# Replacements in a nanobody against a DUF7668 domain-containing protein

## The starting design

The starting design is a 120-residue nanobody (VHH) modelled against a DUF7668 domain-containing protein from Alphaproteobacteria. All structures and binding effects described here are computed, not measured.

Target sequence: MTEVPVLKDADASHPVPTIWRSSLTHLVEMVAGMLPSEEPGPFAMDDLIRWRSNISRYGASIGGVPDESWETSVVQWMDGYWDVLVDLFSADGQRTDLVMSVQIFESESGYEFKVDSIHVP

Starting nanobody: QVQLQESGGGLVQAGGSLRLSCAASGRTDSIDVVAWFRQTPGKEREFVAAIRWRSGSTLYADSVKGRLTISRGNAKNTVSLQMNVLKPDDTAVYYCAAISSSDSRVGFYWGQGTQVTVSS

Backbone model:
């Protein structure tokens, strides 16, 4: 098994680090409504409406993140945070044109993840 | 799964009011957000208003601020859209939509729609 490292390389995109993949999968599941919401919810309502409208317009149900996604999903260092694009798959396991964009920041206890958008690049 | 049914649409003169209702059934404990959209022929569905199911926090499109009010309905598992000072441009099919926390396969659960027609 090959571990993909975290890199601070502003000049190129890289594969998504292995250590972030479970967290990113969890975020896809939360945004797609696969997990229970808590009050207050983790996402602003205008973000949810915008993201879900984009998914609805695209016309596919979003499922989890299969291993195939990590073959094409990318990250780039942005001078203070990482910008990650996670390729999204339908509930039927088909590749879509949708991505989830996530900003990742270093914190005292590890990494913090902020979902930026779901869109067709 | 969540099922939604709209009611309260109809014909009204400009300047008039209507109150739309959306009744939810099924896995209603999983609902996070209920929203209203509207659609005129040949156009995409347009966001109108949304309410967070548990907190009651609201969001409105700029085009309807001050005229339309989304709120929890008096009946269990309902949401209302109070529409005041209606204009001919408000003529559309109004759809109730829900975001569920427990079903990730769709962007929204949609109702069947209810026609609102505003005559000049």
């Amino acid at each position: 098994m090959t571990e993909v490292p975290v890199l601070k390389d502003a000049d190129a995109s890289h594969p998504v680090p292995t250590i972030w993949r479970s967290s990113l999968t969890h975020l896809v599941e939360m945004v797609a409504g696969m997990l229970p919401s808590e009050e207050p919810g983790p996402f602003a309502m205008d973000d949810l409406i915008r993201w879900r409208s984009n998914i609805s317009r695209y016309g596919a149900s979003i499922g989890g993140v299969p291993d195939e996604s990590w073959e094409t999903s990318v990250v780039q260092w942005m001078d203070g945070y990482w910008d990650v694009l996670v390729d999204l798959f339908s509930a039927d396991g088909q590749r879509t044109d949708l991505v989830m964009s996530v900003q990742i920041f270093e914190s005292e206890s590890g990494y913090e993840f902020k979902v930026d958008s779901i869109h067709v690049p | 799964q969540v099922q939604l049914q709209e009611s309260g649409g109809g014909l009204v003169q400009a300047g008039g009011s209507l109150r739309l209702s959306c009744a939810a059934s099924g896995r209603t404990d999983s609902i996070d957000v209920v929203a209203w959209f509207r659609q005129t022929p040949g156009k995409e569905r347009e966001f109108v208003a949304a309410i967070r199911w548990r907190s009651g926090s609201t969001l409105y499109a700029d085009s309807v601020k001050g005229r339309l009010t989304i709120s929890r309905g008096n009946a269990k598992n309902t949401v209302s859209l109070q529409m005041n000072v209606l204009k001919p441009d408000d003529t559309a099919v109004y759809y109730c939509a829900a975001i569920s926390s427990s079903d990730s396969r769709v962007g929204f659960y949609w109702g069947q729609g209810t026609q609102v027609t505003v005559s000049s």

Numbering runs sequentially along each chain and follows no antibody scheme.

The nanobody covers a hydrophobic helical patch formed by target Met45, Leu48 and Ile49. It uses Val33 from CDR1, Phe47 from the framework, Ala50 and Leu59 from CDR2, and Ile99 and Phe108 from CDR3. CDR3 also follows the target from Ala32 to Ser37, and its backbone hydrogen-bonds to target Gly33, Arg52 and Ser61. The binder has its own Arg52, which bonds to the backbone of target Phe43.

Each variant is compared with the template, meaning the best design so far.

## Arg54→Gln and Leu59→Glu

With Arg54→Gln and Leu59→Glu in CDR2, predicted affinity is much lower. In the template, binder Arg54 lies against target Glu39, and binder Leu59 against target Met45 and Asp46. The variant cannot be placed reliably, so the explanation is an inference: removing a positive charge and adding a negative one may both suit this acidic surface poorly.

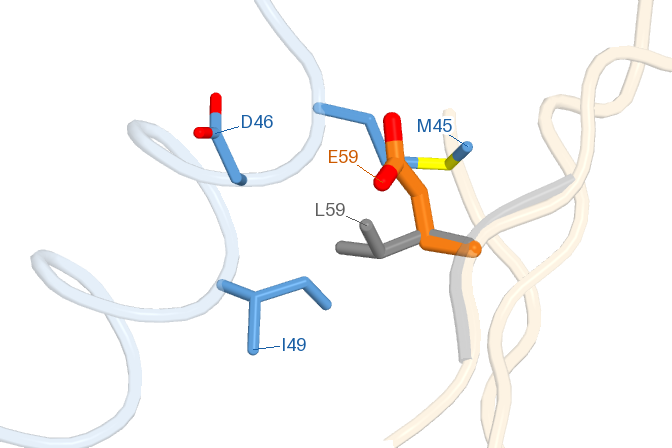
Leu59→Glu laid onto the template pose near target Met45, Asp46 and Ile49, with the old side chain gray, the new one orange and target residues blue. Dashes in these pictures mark polar contacts in a single prediction; the description keeps to bonds found in a majority of the models.

## Ala35→Gly and Ser101→Phe

Pairing Ala35→Gly in CDR1 with Ser101→Phe in CDR3 has a negative predicted effect. Binder Ala35 only grazes target Ile49, while binder Ser101 rests on target Pro36 and Ser37. No dependable pose emerges for the variant. Glycine may loosen the nanobody's fold, or phenylalanine may crowd the target loop, but the two effects cannot be separated.

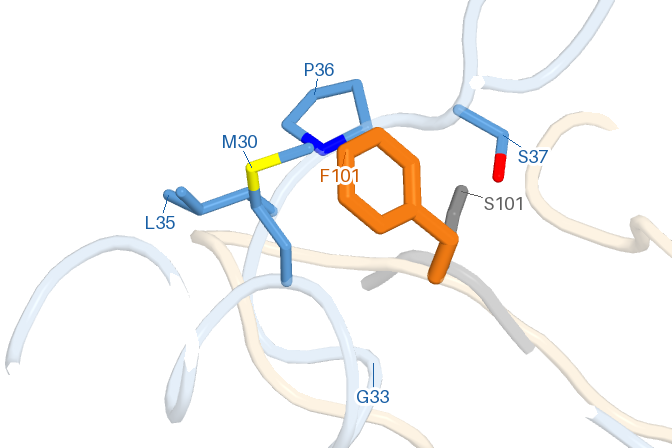
Ser101→Phe laid onto the template pose beside target Gly33, Leu35, Pro36 and Ser37.

## Val106→Ile

Val106→Ile in CDR3 leaves predicted affinity about the same, and the template is kept. Valine sits at the edge of contact with target Arg52 and Ser61, and isoleucine is similarly marginal against target Ala32 and Ser61. The extra carbon apparently finds little to bury itself against.

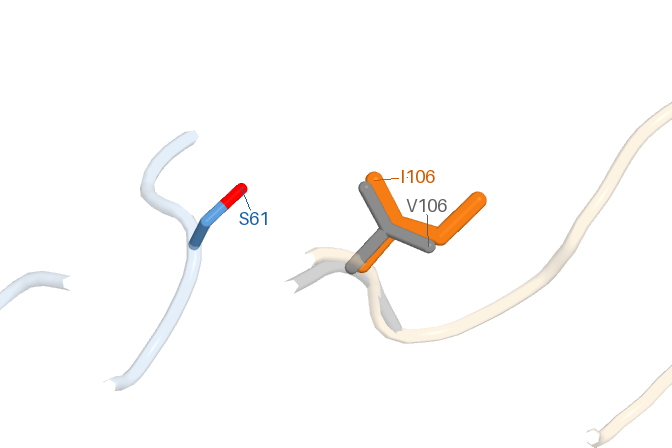
Val106→Ile next to target Ser61.

## Ile51→Leu

The modelled interaction is essentially unchanged by Ile51→Leu in CDR2, which is not carried forward. Either side chain merely brushes target Met45. Elsewhere, binder Ser101 loses contact with target Ser37, and the backbone of binder Arg105 loses its hydrogen bond to target Ser61, suggesting that neither contact is decisive.

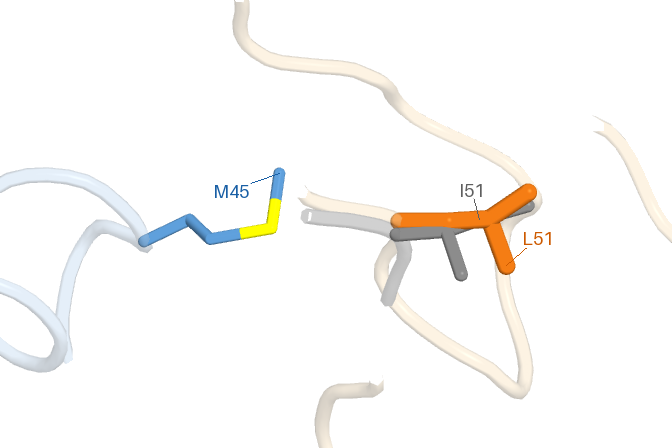
Ile51→Leu next to target Met45.

## Val33→Ile and Val106→Gly

With Val33→Ile in CDR1 and Val106→Gly in CDR3, the modelled interaction gets much stronger, and this variant becomes the template. Binder Ile33 keeps valine's contact with target Met45 and also reaches Ile49. Binder Gly106 exchanges marginal contacts for a backbone-to-backbone hydrogen bond with target Ala32.

The surroundings adjust too. Binder Ile99 gains target Ile49, while binder Phe108 leaves that residue and gains target Ser56. Binder Arg54 parts from target Glu39, and binder Arg105 loses its backbone bond to target Ser61. Isoleucine plausibly covers the hydrophobic patch more fully, and glycine may let the CDR3 backbone settle closer, but neither can be credited alone.

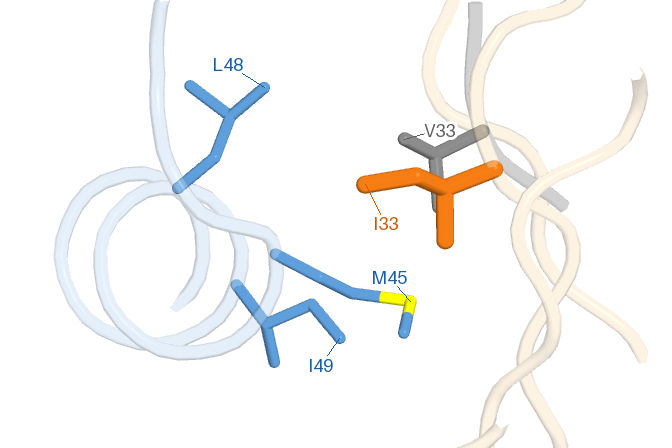
Val33→Ile with target Met45, Leu48 and Ile49.

## Ile99→Ala and Phe108→Ser

The CDR3 replacements Ile99→Ala and Phe108→Ser give much lower predicted affinity. In the template, binder Ile99 meets target Leu48, Ile49 and Arg52, and binder Phe108 covers target Arg52, Ser53 and Ser56. The variant has no trustworthy placement. Shrinking both side chains probably removes much of the nonpolar surface that lies along this helix.

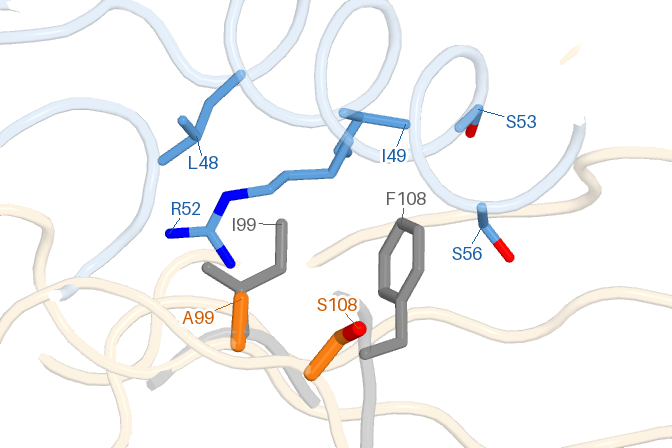
Ile99→Ala and Phe108→Ser laid onto the template pose by target Leu48, Ile49, Arg52, Ser53 and Ser56.

## Arg105→Gln and Gly107→Arg

For Arg105→Gln with Gly107→Arg, both in CDR3, the predicted effect is negative. Binder Gln105 keeps arginine's backbone bonds to target Ala32 and Ile62, adds a hydrogen bond to target Ser61 and reaches target Ala91. Binder Arg107 retains the backbone bond to target Arg52 and also leans on Ser61. Binder Phe108 shifts from target Ser56 back to Ile49.

These contacts do not explain the decline, although a new positive charge near target Arg52 could contribute.

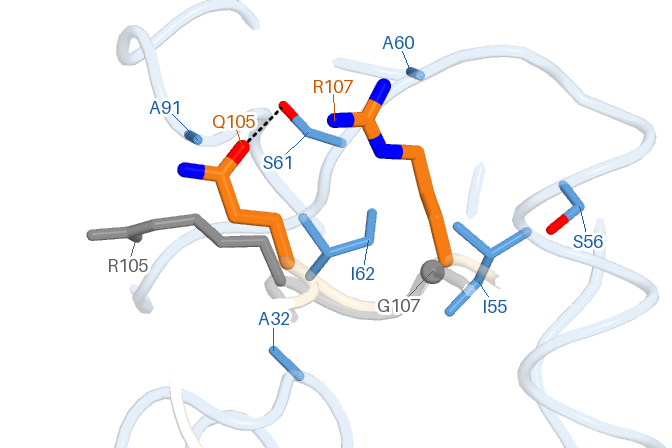
Arg105→Gln and Gly107→Arg among target Ala32, Ser56, Ser61, Ile62 and Ala91.

## Arg105→Tyr and Gly106→Ile

Combining Arg105→Tyr and Gly106→Ile makes the modelled interaction much weaker. In the template, both CDR3 positions bond to the backbone of target Ala32, and position 105 also to that of target Ile62. The variant's pose is uncertain. A bulky ring followed by a branched side chain may obstruct this close approach of the backbones.

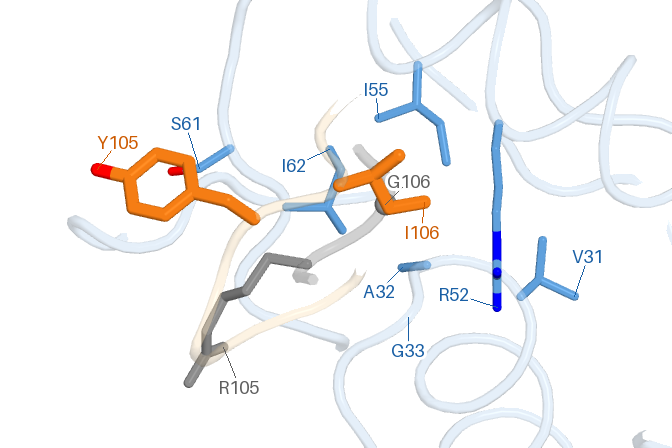
Arg105→Tyr and Gly106→Ile near target Ala32, Gly33, Arg52, Ser61 and Ile62.

## Gly106→Glu

Predicted affinity is lower with Gly106→Glu alone. The glutamate lies against target Ser61, and glycine's backbone bond to target Ala32 disappears. Binder Arg105 picks up target Met34, but binder Ile33 and Ile99 both lose target Ile49, and binder Phe108 loses target Ser56. This single replacement suggests that glycine here helps seat the wider interface, though glutamate's size and charge could each be responsible.

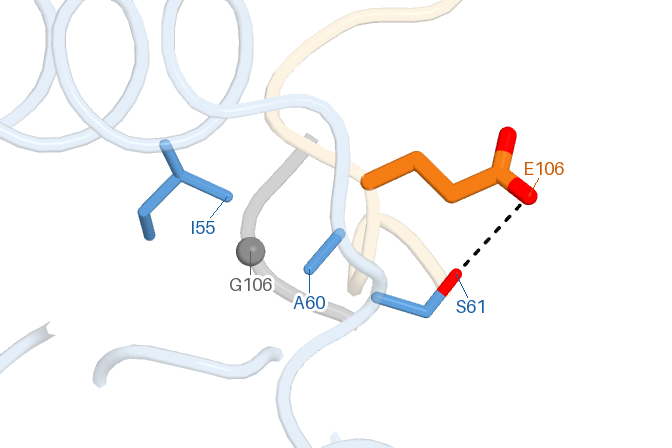
Gly106→Glu near target Ile55, Ala60 and Ser61, with the template binder laid onto the variant's pose.

## Ala50→Val and Ser100→Glu

Together, Ala50→Val in CDR2 and Ser100→Glu in CDR3 have a strongly negative predicted effect. Both original residues make only faint contact, binder Ala50 with target Met45 and Ile49, and binder Ser100 with target Arg52. Glutamate might seem a natural partner for that arginine, yet no reliable complex results. One or both positions may lack room for a larger side chain.

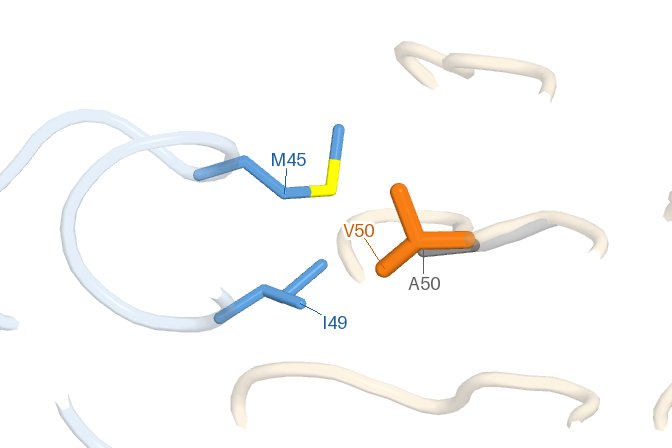
Ala50→Val laid onto the template pose beside target Met45 and Ile49.

## Ala50→Asp

On its own, Ala50→Asp lowers predicted affinity sharply. The binder's alanine sits just off target Met45 and Ile49, and the variant finds no convincing pose. Aspartate would probably have to shed water beside these nonpolar residues without gaining a charged partner. Even a position with little direct contact can be restrictive.

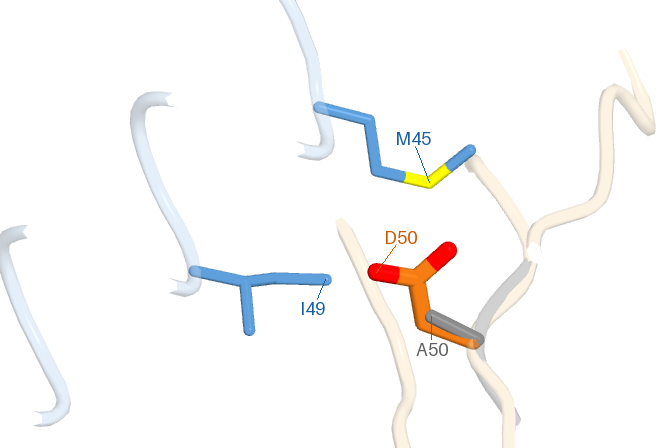
Ala50→Asp laid onto the template pose beside target Met45 and Ile49.

## Arg52→Ile and Phe108→His

The modelled interaction gets much weaker with Arg52→Ile in CDR2 and Phe108→His in CDR3. In the template, binder Arg52 bonds to the backbone of target Phe43 and lies along Met45, while binder Phe108 covers target Arg52, Ser53 and Ser56. The new contacts cannot be assigned with confidence. Isoleucine's side chain cannot hydrogen-bond, and histidine is smaller and more polar than phenylalanine, so either could be costly.

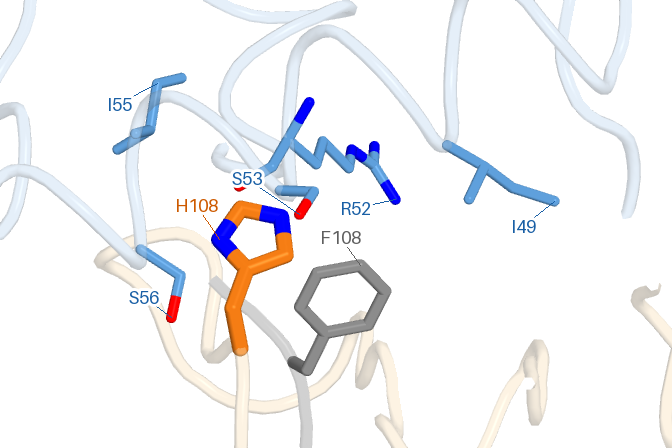
Phe108→His with target Ile49, Arg52, Ser53 and Ser56.

## Arg105→Pro

With Arg105→Pro in CDR3, predicted affinity is higher, and the replacement joins the template. Arginine touches target Ser61 and makes backbone bonds to target Ala32 and Ile62. Proline gives these up and nestles against target Met34 and Ala91. Although proline has no backbone NH to donate, its ring suits these nonpolar neighbours and may stiffen the loop in a useful shape.

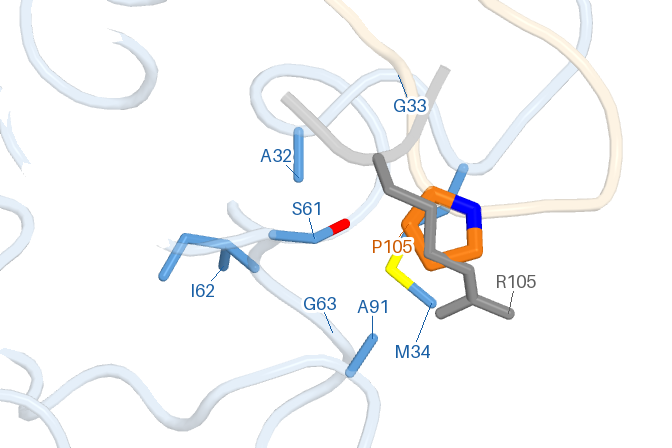
Arg105→Pro among target Ala32, Met34, Ser61, Ile62 and Ala91.

## Ala35→Pro and Arg52→Val

The predicted effect of Ala35→Pro in CDR1 with Arg52→Val in CDR2 is strongly negative. Binder Ala35 has no persistent target contact, whereas binder Arg52 engages target Met45 and the Phe43 backbone. The variant's placement is unresolved. Proline may distort the strand it occupies, and valine cannot reproduce arginine's reach or side-chain hydrogen bonding.

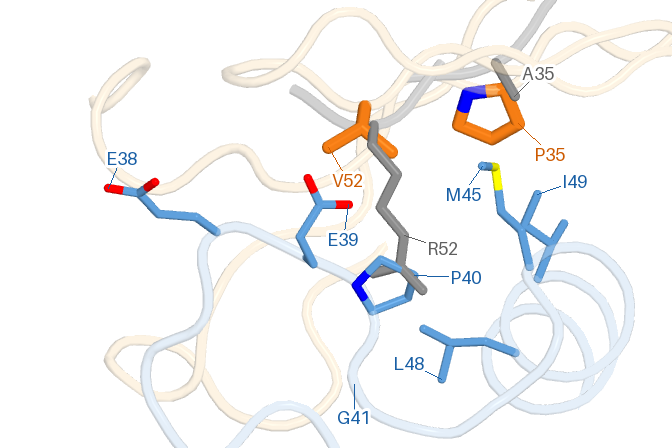
Ala35→Pro and Arg52→Val with target Glu39, Pro40, Met45, Leu48 and Ile49.

## Ser101→Phe and Phe108→Asp

Ser101→Phe and Phe108→Asp, both in CDR3, leave predicted affinity much lower. Binder Phe101 keeps serine's contact with target Gly33 and adds Leu35 and Pro36. Binder Asp108 forms a salt bridge with target Arg52 but gives up the ring's contacts with target Ser53 and Ser56.

Elsewhere, binder Arg52 gains a hydrogen bond to target Ser37 as binder Asp32 loses touch with it. Backbone bonds from binder Ser102 to target Leu35 and from binder Gly106 to target Ala32 also vanish. The new contacts apparently cannot repay the lost aromatic surface and backbone pairing.

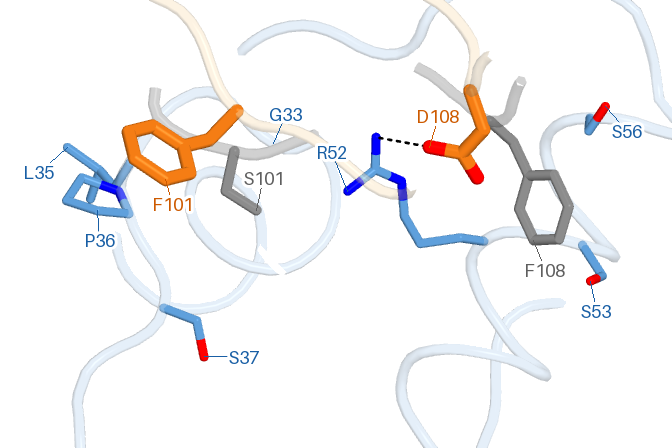
Ser101→Phe and Phe108→Asp with target Gly33, Leu35, Pro36, Arg52, Ser53 and Ser56.

## The final design

The best design overall carries Val33→Ile, Arg105→Pro and Val106→Gly. Its predicted affinity is much higher than that of the starting design, and its interface is modelled with moderate confidence.

Final nanobody: QVQLQESGGGLVQAGGSLRLSCAASGRTDSIDIVAWFRQTPGKEREFVAAIRWRSGSTLYADSVKGRLTISRGNAKNTVSLQMNVLKPDDTAVYYCAAISSSDSPGGFYWGQGTQVTVSS

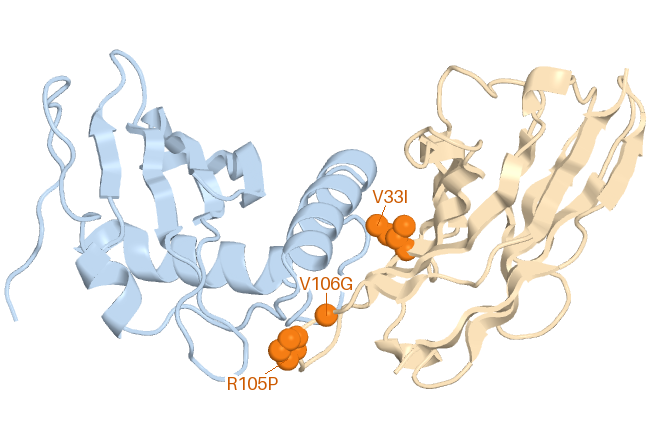
The whole final complex, with the target pale blue, the binder pale orange and the replacements Val33→Ile, Arg105→Pro and Val106→Gly marked by orange spheres.

## What this target wants from a binder

The predictions favor nonpolar cover for target Met45, Leu48 and Ile49, supplied by binder Ile33, Phe47, Leu59 and Ile99. They also favor keeping the ring of binder Phe108 over target Arg52, Ser53 and Ser56, and the long hydrogen-bond donor, binder Arg52, at the backbone of target Phe43. This support comes from contacts and paired replacements, so individual contributions remain uncertain.

From target Ala32 to Leu35, the models favor close backbone pairing through binder Ser102 and Gly106, with a compact Pro105 against target Met34 and Ala91.

The predictions argue against acidic residues at binder positions 50 and 106 and, less directly, at 59, 100 and 108. They also discourage shrinking binder positions 99 and 108 together, or placing bulky residues at both 105 and 106. An added salt bridge or hydrogen bond does not by itself ensure higher predicted affinity: the favored designs preserve both the hydrophobic cover and the backbone fit.